Q: The target is a UpxY family transcription antiterminator from Butyricimonas.

Target sequence: MEQTNWYAIYTAFRAEKRVKERLDQAGIMNYIPLRVVKQVLGGREKQVEVPLFSGCIFVRVTRSEFIRVLSLVGILSFLREGETPITYSDQQMESLRLLNAQANEIEIIEDYIPEYSPVRVVHGELSGLEGELMDDQEICRILVRVPRVGNVIAAVSKDSVVSL

Starting nanobody sequence: EVQLVESGGGLVQPGGSLRLSCAASGFLFKYYYMSWVRQAPGKGLEWIGRISKGGSTSYNPSLQSLVTISRDNSKNTLYLQMNSLRAEDTATYYCARGFGKQLELYYWGQGTTVTVSS

Predicted starting complex, target first:
């Protein structure tokens, strides 16, 4: 009955950091995948910290806690498919966290990507990650699918994964 | 690694036309919005326009009548067609890709220089 799940919330434009602070102060478990990226123009470099998914924060709560979450300033809504809030498993969030933290380079693609075979990484820095193996191009890639939010993709060695 | 290589720049007379290309590699090109920007000597960056993965375009209103952006996903190539060129269009032209849906441009090519003079 009081099952916690991960949910996605939308924030006001450029409010992610402030909303995270309010969630932390309210004791609400949350995750924002952030990454420092390097801008390069004509040999000039600048580092910028950006969210992987603009305006999106993940919270781990029960359904009964939704009203408390929505009462915080800067939170617009929960992500829903129709009237049903979308849930994410602990494994999906851990895979996202691991990929974002450990992969050298990632791609963020918010468009739908056709489904690939599920795999788990068993060797290397991404060990423990579960995702889908994109093996139909010259470079093998691992895809962590976050339904209705986006896809995070990184290069992977085919030898480091096993089928699920 | 992400690579963007612009080409097609050079010297052109006023009133002329030029087509720039941008060869992309190291990422799944067909899934990205792509942009063109330029920088005239001694000036800041000026946004030219953007093209979605499906070919929908959005342009800087001041340049809209002079430029056309297109892409060929089978060749991983972005194009900028420029017409009726003027001396003020002299600039280095860059193609760029964002990070996710960010409007900021995070990966840039080396640029190709267009000089408009007689």
């Amino acid at each position: 009955m009081e099952q916690t799940n991960w949910y996605a919330i939308y924030t006001a434009f450029r409010a992610e950091k402030r909303v995270k602070e309010r969630l932390d102060q309210a004791g609400i478990m949350n995750y924002i995948p952030l990454r420092v990226v390097k801008q390069v123009l004509g040999g000039r470099e600048k580092q910028v910290e950006v969210p992987l998914f603009s305006g999106c924060i993940f919270v781990r709560v029960t359904r009964s806690e939704f009203i408390r979450v929505l009462s915080l300033v800067g939170i617009l809504s929960f992500l829903r498919e129709g009237e049903t809030p979308i849930t994410y498993s602990d494994q999906q969030m851990e895979s996202l966290r691991l990929l974002n933290a450990q992969a050298n380079e990632i791609e963020i693609i918010e468009d739908y990507i056709p489904e690939y075979s599920p795999v788990r990484v068993v060797h290397g820095e991404l060990s423990g990650l579960e995702g889908e193996l994109m093996d139909d191009q010259e470079i093998c890639r691992i895809l962590v699918r976050v339904p209705r939010v986006g896809n995070v993709i990184a290069a992977v060695s085919k030898d480091s994964v096993v089928s699920l | 690694e992400v690579q963007l290589v612009e080409s097609g720049g050079g010297l052109v007379q006023p009133g002329g036309s030029l087509r720039l290309s941008c060869a992309a590699s190291g990422f799944l090109f067909k899934y990205y919005y792509m942009s063109w920007v330029r920088q005239a000597p001694g000036k800041g960056l000026e946004w030219i326009g953007r093209i979605s993965k499906g070919g929908s375009t959005s342009y800087n209103p001041s340049l809209q009548s002079l430029v056309t952006i297109s892409r060929d996903n089978s060749k991983n190539t972005l194009y900028l067609q420029m017409n009726s060129l003027r001396a003020e269009d002299t600039a280095t032209y860059y193609c760029a890709r964002g990070f996710g849906k960010q409007l900021e441009l995070y990966y840039w090519g080396q640029g190709t220089t267009v000089t408009v003079s007689s």

A: All structures and binding outcomes here are computed, not measured.

Q: The first step is E104Y, in the binder's CDR3, where Glu104 only grazes the target's Gln39. Does the variant hold on more tightly?

A: Seemingly not; its predicted grip loosens. No reliable pose emerges, and so faint a contact does not explain the loss. The starting design remains the template, the best design so far.

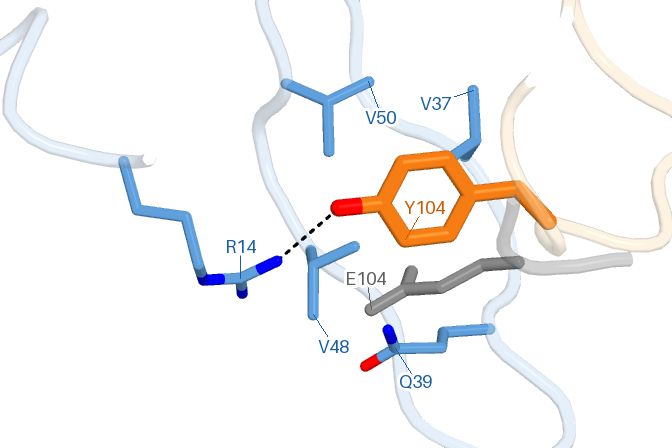
E104Y, with the old side chain gray, the new one orange and target residues, including Arg14 and Gln39, blue. Only one of the repeated predictions is pictured each time, with dashes for its possible hydrogen bonds; the discussion ignores those that don't recur across predictions.

Q: In K53T/K101S, CDR2's Lys53 and CDR3's Lys101 are replaced. They form salt bridges with the target's Asp111 and Glu110, respectively. How does this variant fare against the template?

A: It fares far worse in the prediction and is dropped. The binder has no dependable placement, possibly because it gives up two charge pairs with an acidic loop and nothing compensates.

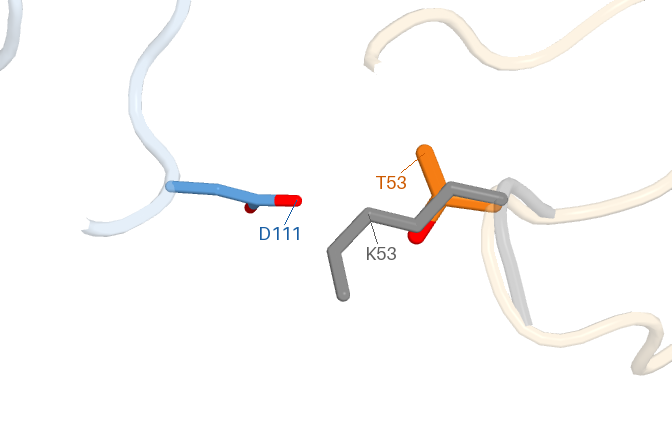
K53T beside the target's Asp111, overlaid on the earlier pose.

Q: Evaluate the effect of Y33A on affinity. Tyr33, in CDR1, has no lasting contact with the target.

A: Predicted affinity increases, and this becomes the template. Ala33 makes no steady contact either, but the binder's Phe27 now rests against the target's Glu107. Removing the bulky ring may let CDR1 settle differently.

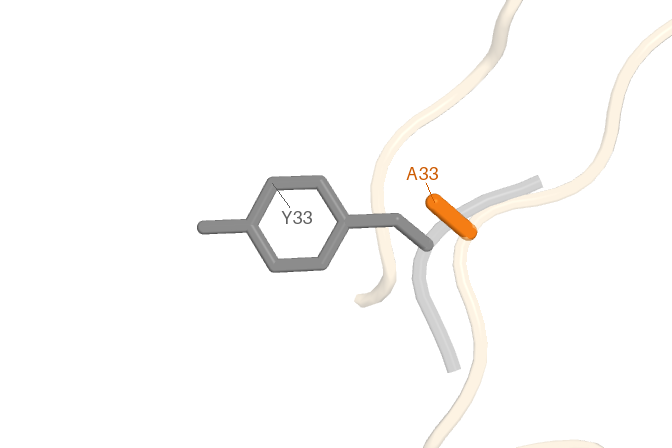
Y33A, with no target residue near enough to draw.

Q: L105A/Y106L changes CDR3, where Leu105 brushes the target's Gln39 and Tyr106 lies against its Val37, Gln39 and Val50. Is the hold tighter?

A: Seemingly not; the modelled grip loosens greatly, with no trustworthy pose, and the template stays. The smaller side chains may cover these target strands poorly, though neither change can be blamed alone.

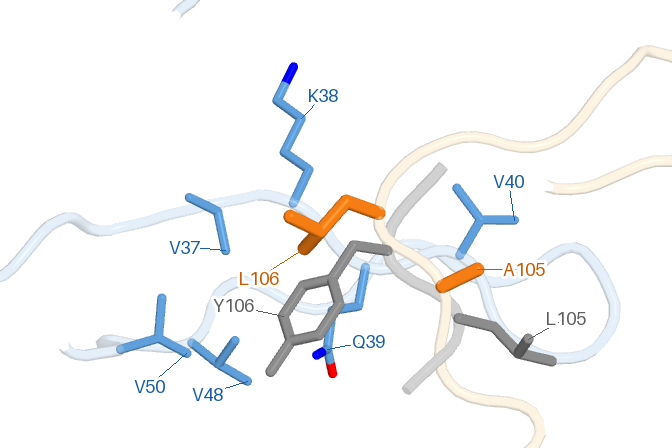
L105A/Y106L near the target's Val37, Gln39 and Val50.

Q: Next is L28D/Y31L, in CDR1. Leu28 touches the target's Glu107, Ile109 and Arg141, with a backbone hydrogen bond to Glu107, while Tyr31 meets the target's Ile109, Asp111 and Ile113. How does it compare?

A: It is predicted to fare far worse and is set aside. No clear binding arrangement appears. Aspartate probably suits neither hydrophobic Ile109 nor acidic Glu107, and leucine may not replace the broad ring at binder position 31.

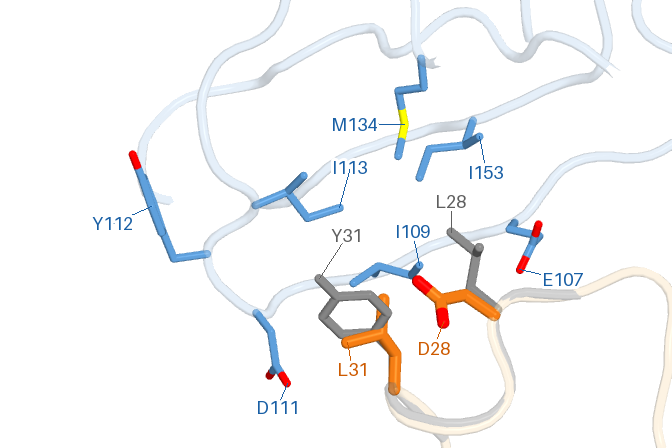
L28D/Y31L overlaid on the earlier pose, near the target's Glu107, Ile109 and Ile113.

Q: F27R/K53T/K101S/Y106I spans all three CDRs. Phe27 touches the target's Glu107, the lysines meet its Asp111 and Glu110, and Tyr106 covers its Val37, Gln39 and Val50. What happens to affinity?

A: Computed affinity increases, and all four changes enter the template. Arg27 forms a salt bridge with the target's Asp136, Thr53 and Ser101 hydrogen-bond to its Asp111 and Glu110, and Ile106 sits against its Val48. The binder's Leu28 loses its backbone bond but reaches the target's Ile153, and framework Trp108 gains contact with the target's Gln39.

K53T/K101S, harmful earlier, is thus acceptable in this company. The new contacts may support a shifted fit in which short hydroxyl side chains serve the acidic loop, but no single change can take the credit.

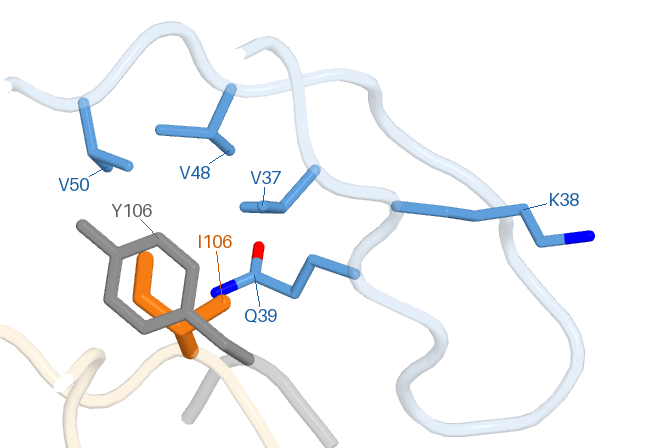
Y106I among the target's Val37, Gln39, Val48 and Val50.

Q: Y31F/Y32F removes two hydroxyls from CDR1. Tyr31 leans on the target's Ile109 and Ile113, and Tyr32 hydrogen-bonds to its Glu107. Does this variant grip more firmly?

A: Seemingly not; its predicted grip is much looser, so the template is kept. With no convincing pose, the inference is only that at least one hydroxyl matters here.

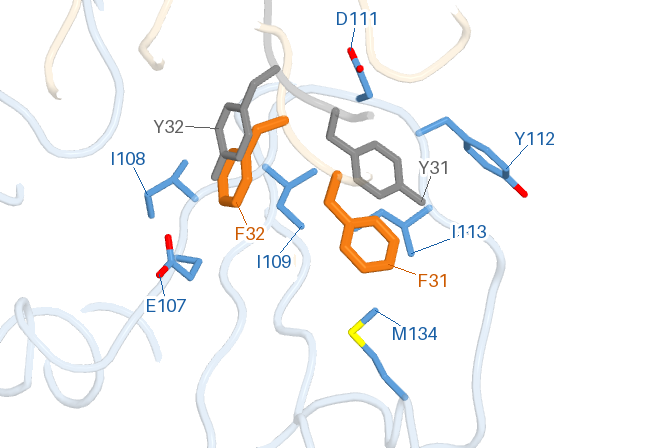
Y31F/Y32F beside the target's Glu107, Ile109 and Ile113.

Q: Could you describe how Y32G/Y107V fares? CDR1's Tyr32 has that bond to the target's Glu107, and CDR3's Tyr107 just skims the target's Val37.

A: Far worse than the template, by prediction, and it is discarded. Its position on the target is uncertain. Glycine removes a whole side chain and may make CDR1 too flexible, while valine could disturb CDR3.

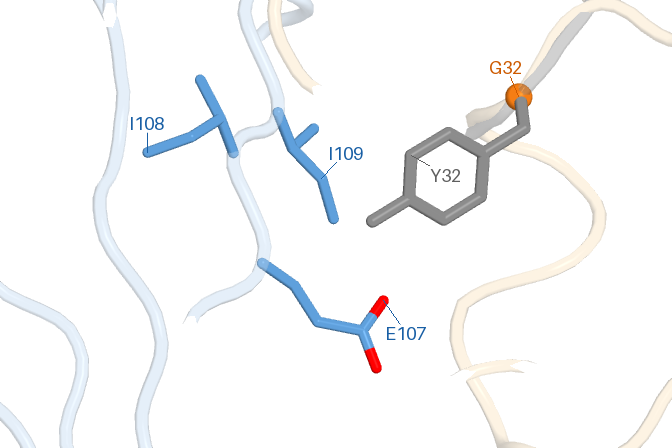
Y32G overlaid on the earlier pose, by the target's Glu107, Ile108 and Ile109.

Q: Evaluate R27F/I106Y, which restores two starting residues. The binder's Arg27 pairs with the target's Asp136, and Ile106 touches the target's Val48.

A: Expected affinity falls sharply, and the template stands. Phe27 scarcely reaches the target's Glu107, although Tyr106 spreads over its Val37, Gln39, Val48 and Val50. The binder's Tyr32 switches its hydrogen bond from Glu107 to the backbone of the target's Ile108. Binder Leu105 loses a backbone bond to Gln39, and binder Leu28 leaves the target's Ile153. Touching more residues need not help: the ring may displace its neighbours, and the lost polar contact at position 27 may also count.

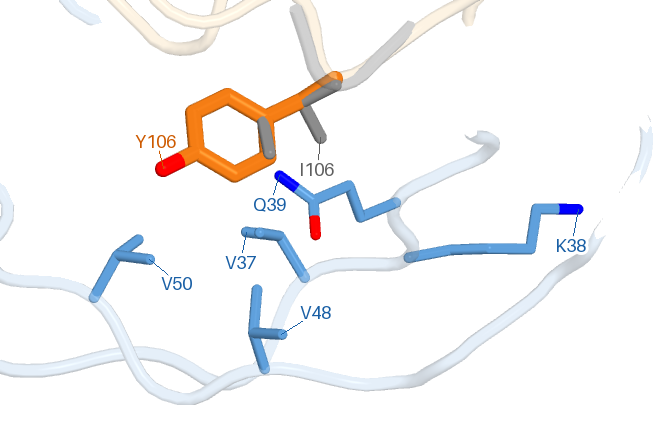
I106Y facing the target's Val37, Gln39, Val48 and Val50.

Q: I106L swaps the CDR3 isoleucine on the target's Val48 for its isomer. Does the binder hold more tightly?

A: Seemingly not; the computed grip weakens greatly, no reliable pose is found, and Ile106 stays. This lone change suggests that shape matters beyond hydrophobicity. Isoleucine branches next to the backbone, which favors an extended chain and may suit the neighbouring target strands.

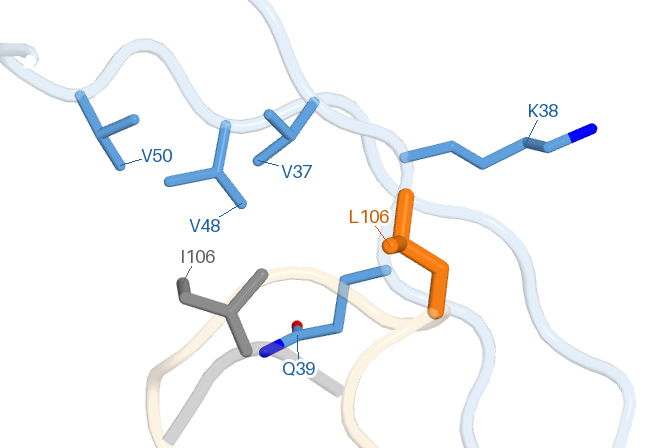
I106L overlaid on the earlier pose, near the target's Gln39 and Val48.

Q: How does R27F/T53S/E104D/I106Y fare? The binder's Arg27 and Glu104 form salt bridges with the target's Asp136 and Arg14, Thr53 bonds to its Asp111, and Ile106 meets its Val48.

A: It is predicted to fare far worse and is not kept. Ser53 preserves the hydrogen bond, but Phe27 only grazes the target and the shorter Asp104 finds no steady partner. Tyr106 covers the same patch as in R27F/I106Y. The binder's Leu28 regains its backbone bond, while framework Tyr94 and Trp108 lose the target's Leu41 and Gln39, respectively. Since R27F/I106Y is already damaging, the other two changes cannot be judged.

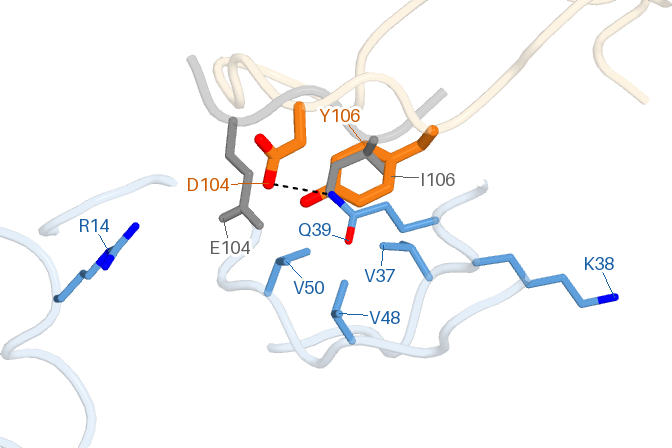
E104D/I106Y near the target's Arg14, Gln39 and Val48.

Q: What does R27N do to affinity? It replaces the CDR1 arginine paired with the target's Asp136.

A: There is no discernible predicted effect, so Arg27 stays. Asn27 hydrogen-bonds to the target's Asp136 and Arg141, while the binder's Leu28 and Glu104 lose the target's Ile153 and Arg14. Neutral hydrogen bonds can apparently stand in for the charge pair.

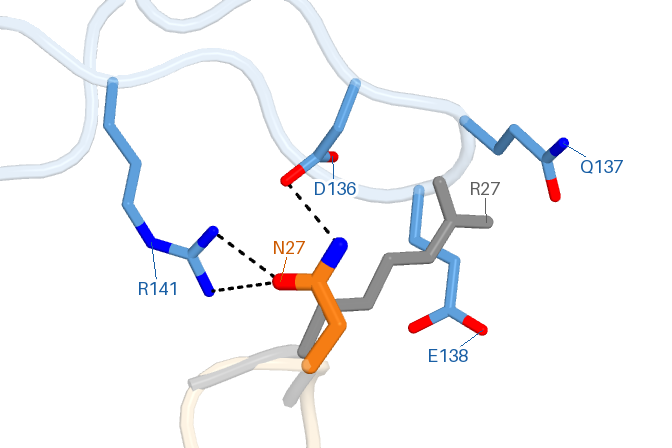
R27N beside the target's Asp136, Gln137 and Arg141.

Q: In Y32F/S58D, CDR1's Tyr32 starts out bonded to the target's Glu107, and CDR2's Ser58 has no stable contact. Is the grip tighter?

A: Seemingly yes; predicted binding improves, and both changes join the template. Phe32 lies against the target's Glu107 and Ile109, Asp58 has no steady partner, and the binder's Leu28 loses the target's Ile153. Nonpolar packing may repay the lost hydrogen bond, though Asp58 could act indirectly. This also casts suspicion on Y31F in the earlier Y31F/Y32F pair.

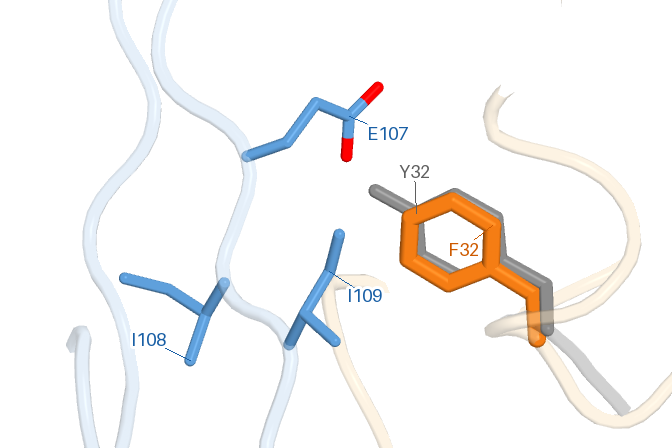
Y32F next to the target's Glu107, Ile108 and Ile109.

Q: How does L28T/I106Y compare with this template? The binder's Leu28 nestles among the target's Glu107, Ile109 and Arg141, and Ile106 rests on its Val48.

A: It fares far worse in the prediction, lacks a credible pose and is dropped. Threonine offers less hydrophobic surface, and tyrosine at 106 again accompanies a loss, so either may contribute.

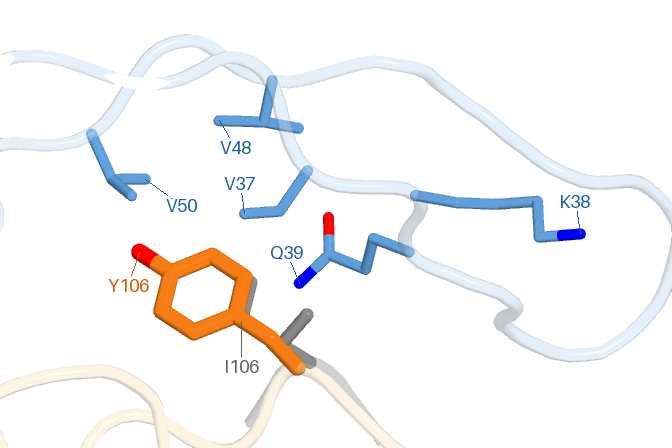
I106Y alongside the target's Val37, Val48 and Val50.

Q: Evaluate R27T/T53A/R97H/Q102V. The binder's Arg27 now touches the target's Asp136 and bonds to its Gln137, and Thr53 bonds to its Asp111. In CDR3, Arg97 forms a salt bridge with the target's Glu107, while Gln102 bonds to the backbone of the target's Pro51 and touches its Ser54.

A: Modelled affinity drops steeply, leaving the template unchanged. No firm placement emerges. Disturbing so many polar contacts is a plausible cause, but their individual worth is unresolved.

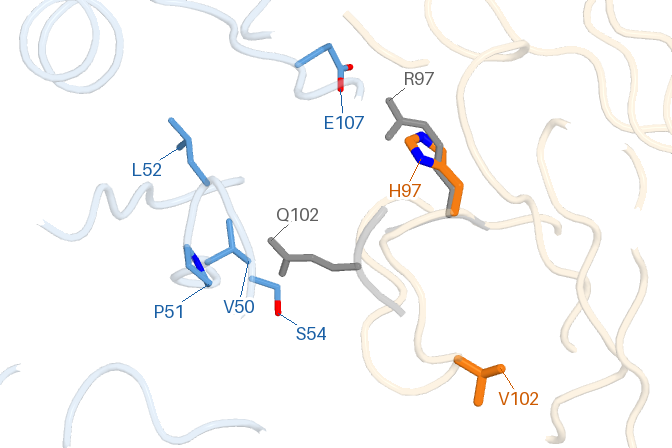
R97H/Q102V overlaid on the earlier pose, near the target's Pro51, Ser54 and Glu107.

Q: L105F/I106W puts two aromatics in CDR3, where Leu105's backbone bonds to the target's Gln39 and Ile106 contacts its Val48. Does it hold on more tightly?

A: Seemingly not; the predicted hold is far weaker, with no settled pose, and neither change is kept. The larger rings may crowd the target strands and disrupt the backbone bond.

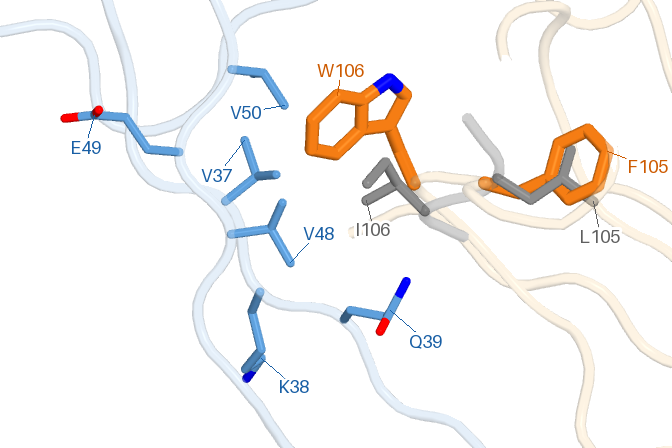
L105F/I106W overlaid on the earlier pose, by the target's Gln39, Val48 and Val50.

Q: How does G54D fare? Gly54, in CDR2, makes no persistent target contact.

A: About equally, by prediction, so the template keeps glycine. Asp54 finds no steady partner either, which probably explains the indifference.

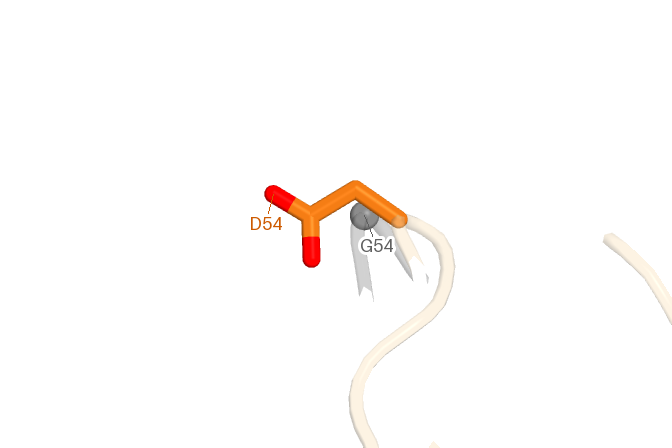
G54D, with no target residue close enough to show.

Q: Which design is best overall?

A: The one carrying F27R/Y32F/Y33A/K53T/S58D/K101S/Y106I. It is predicted to bind far better than the start, with moderate confidence in its interface.

Its sequence: EVQLVESGGGLVQPGGSLRLSCAASGRLFKYFAMSWVRQAPGKGLEWIGRISTGGSTDYNPSLQSLVTISRDNSKNTLYLQMNSLRAEDTATYYCARGFGSQLELIYWGQGTTVTVSS

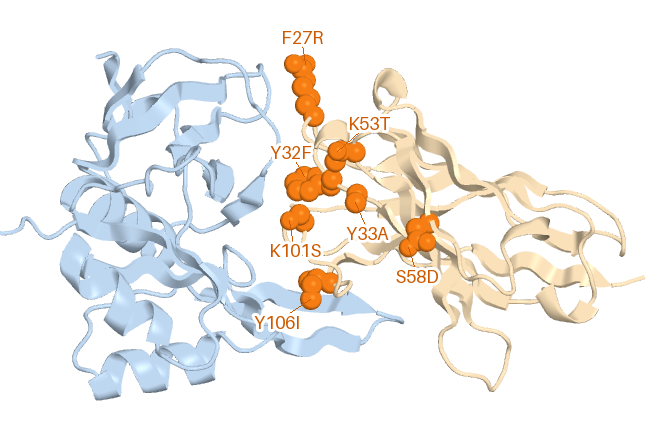
The final complex, with the target pale blue, the binder pale orange and side chains that differ from the start as orange spheres.

Q: What does this target want from a binder?

A: The predictions favor hydrophobic cover on its strands. In CDR1, Leu28, Tyr31 and Phe32 gather around the target's Ile109. In CDR3, Phe99, never varied, lies on the target's Val37, Val50, Leu52 and Ile108, and Ile106 fits its Val48. Framework Tyr94 and Trp108 cover the target's Leu41.

Around these patches they favor polar partners: arginine or asparagine at binder position 27 for the target's Asp136, Arg97 for its Glu107, and Thr53 and Ser101 for its Asp111 and Glu110, a pair that succeeds only alongside other changes. Binder position 33 does better with alanine than tyrosine.

They disfavor leucine at binder position 106 and tyrosine at 104. On the weaker evidence of combined changes, they also disfavor returning to aromatics at 27 and 106, polar residues at 28, replacing Tyr31, and glycine at 32.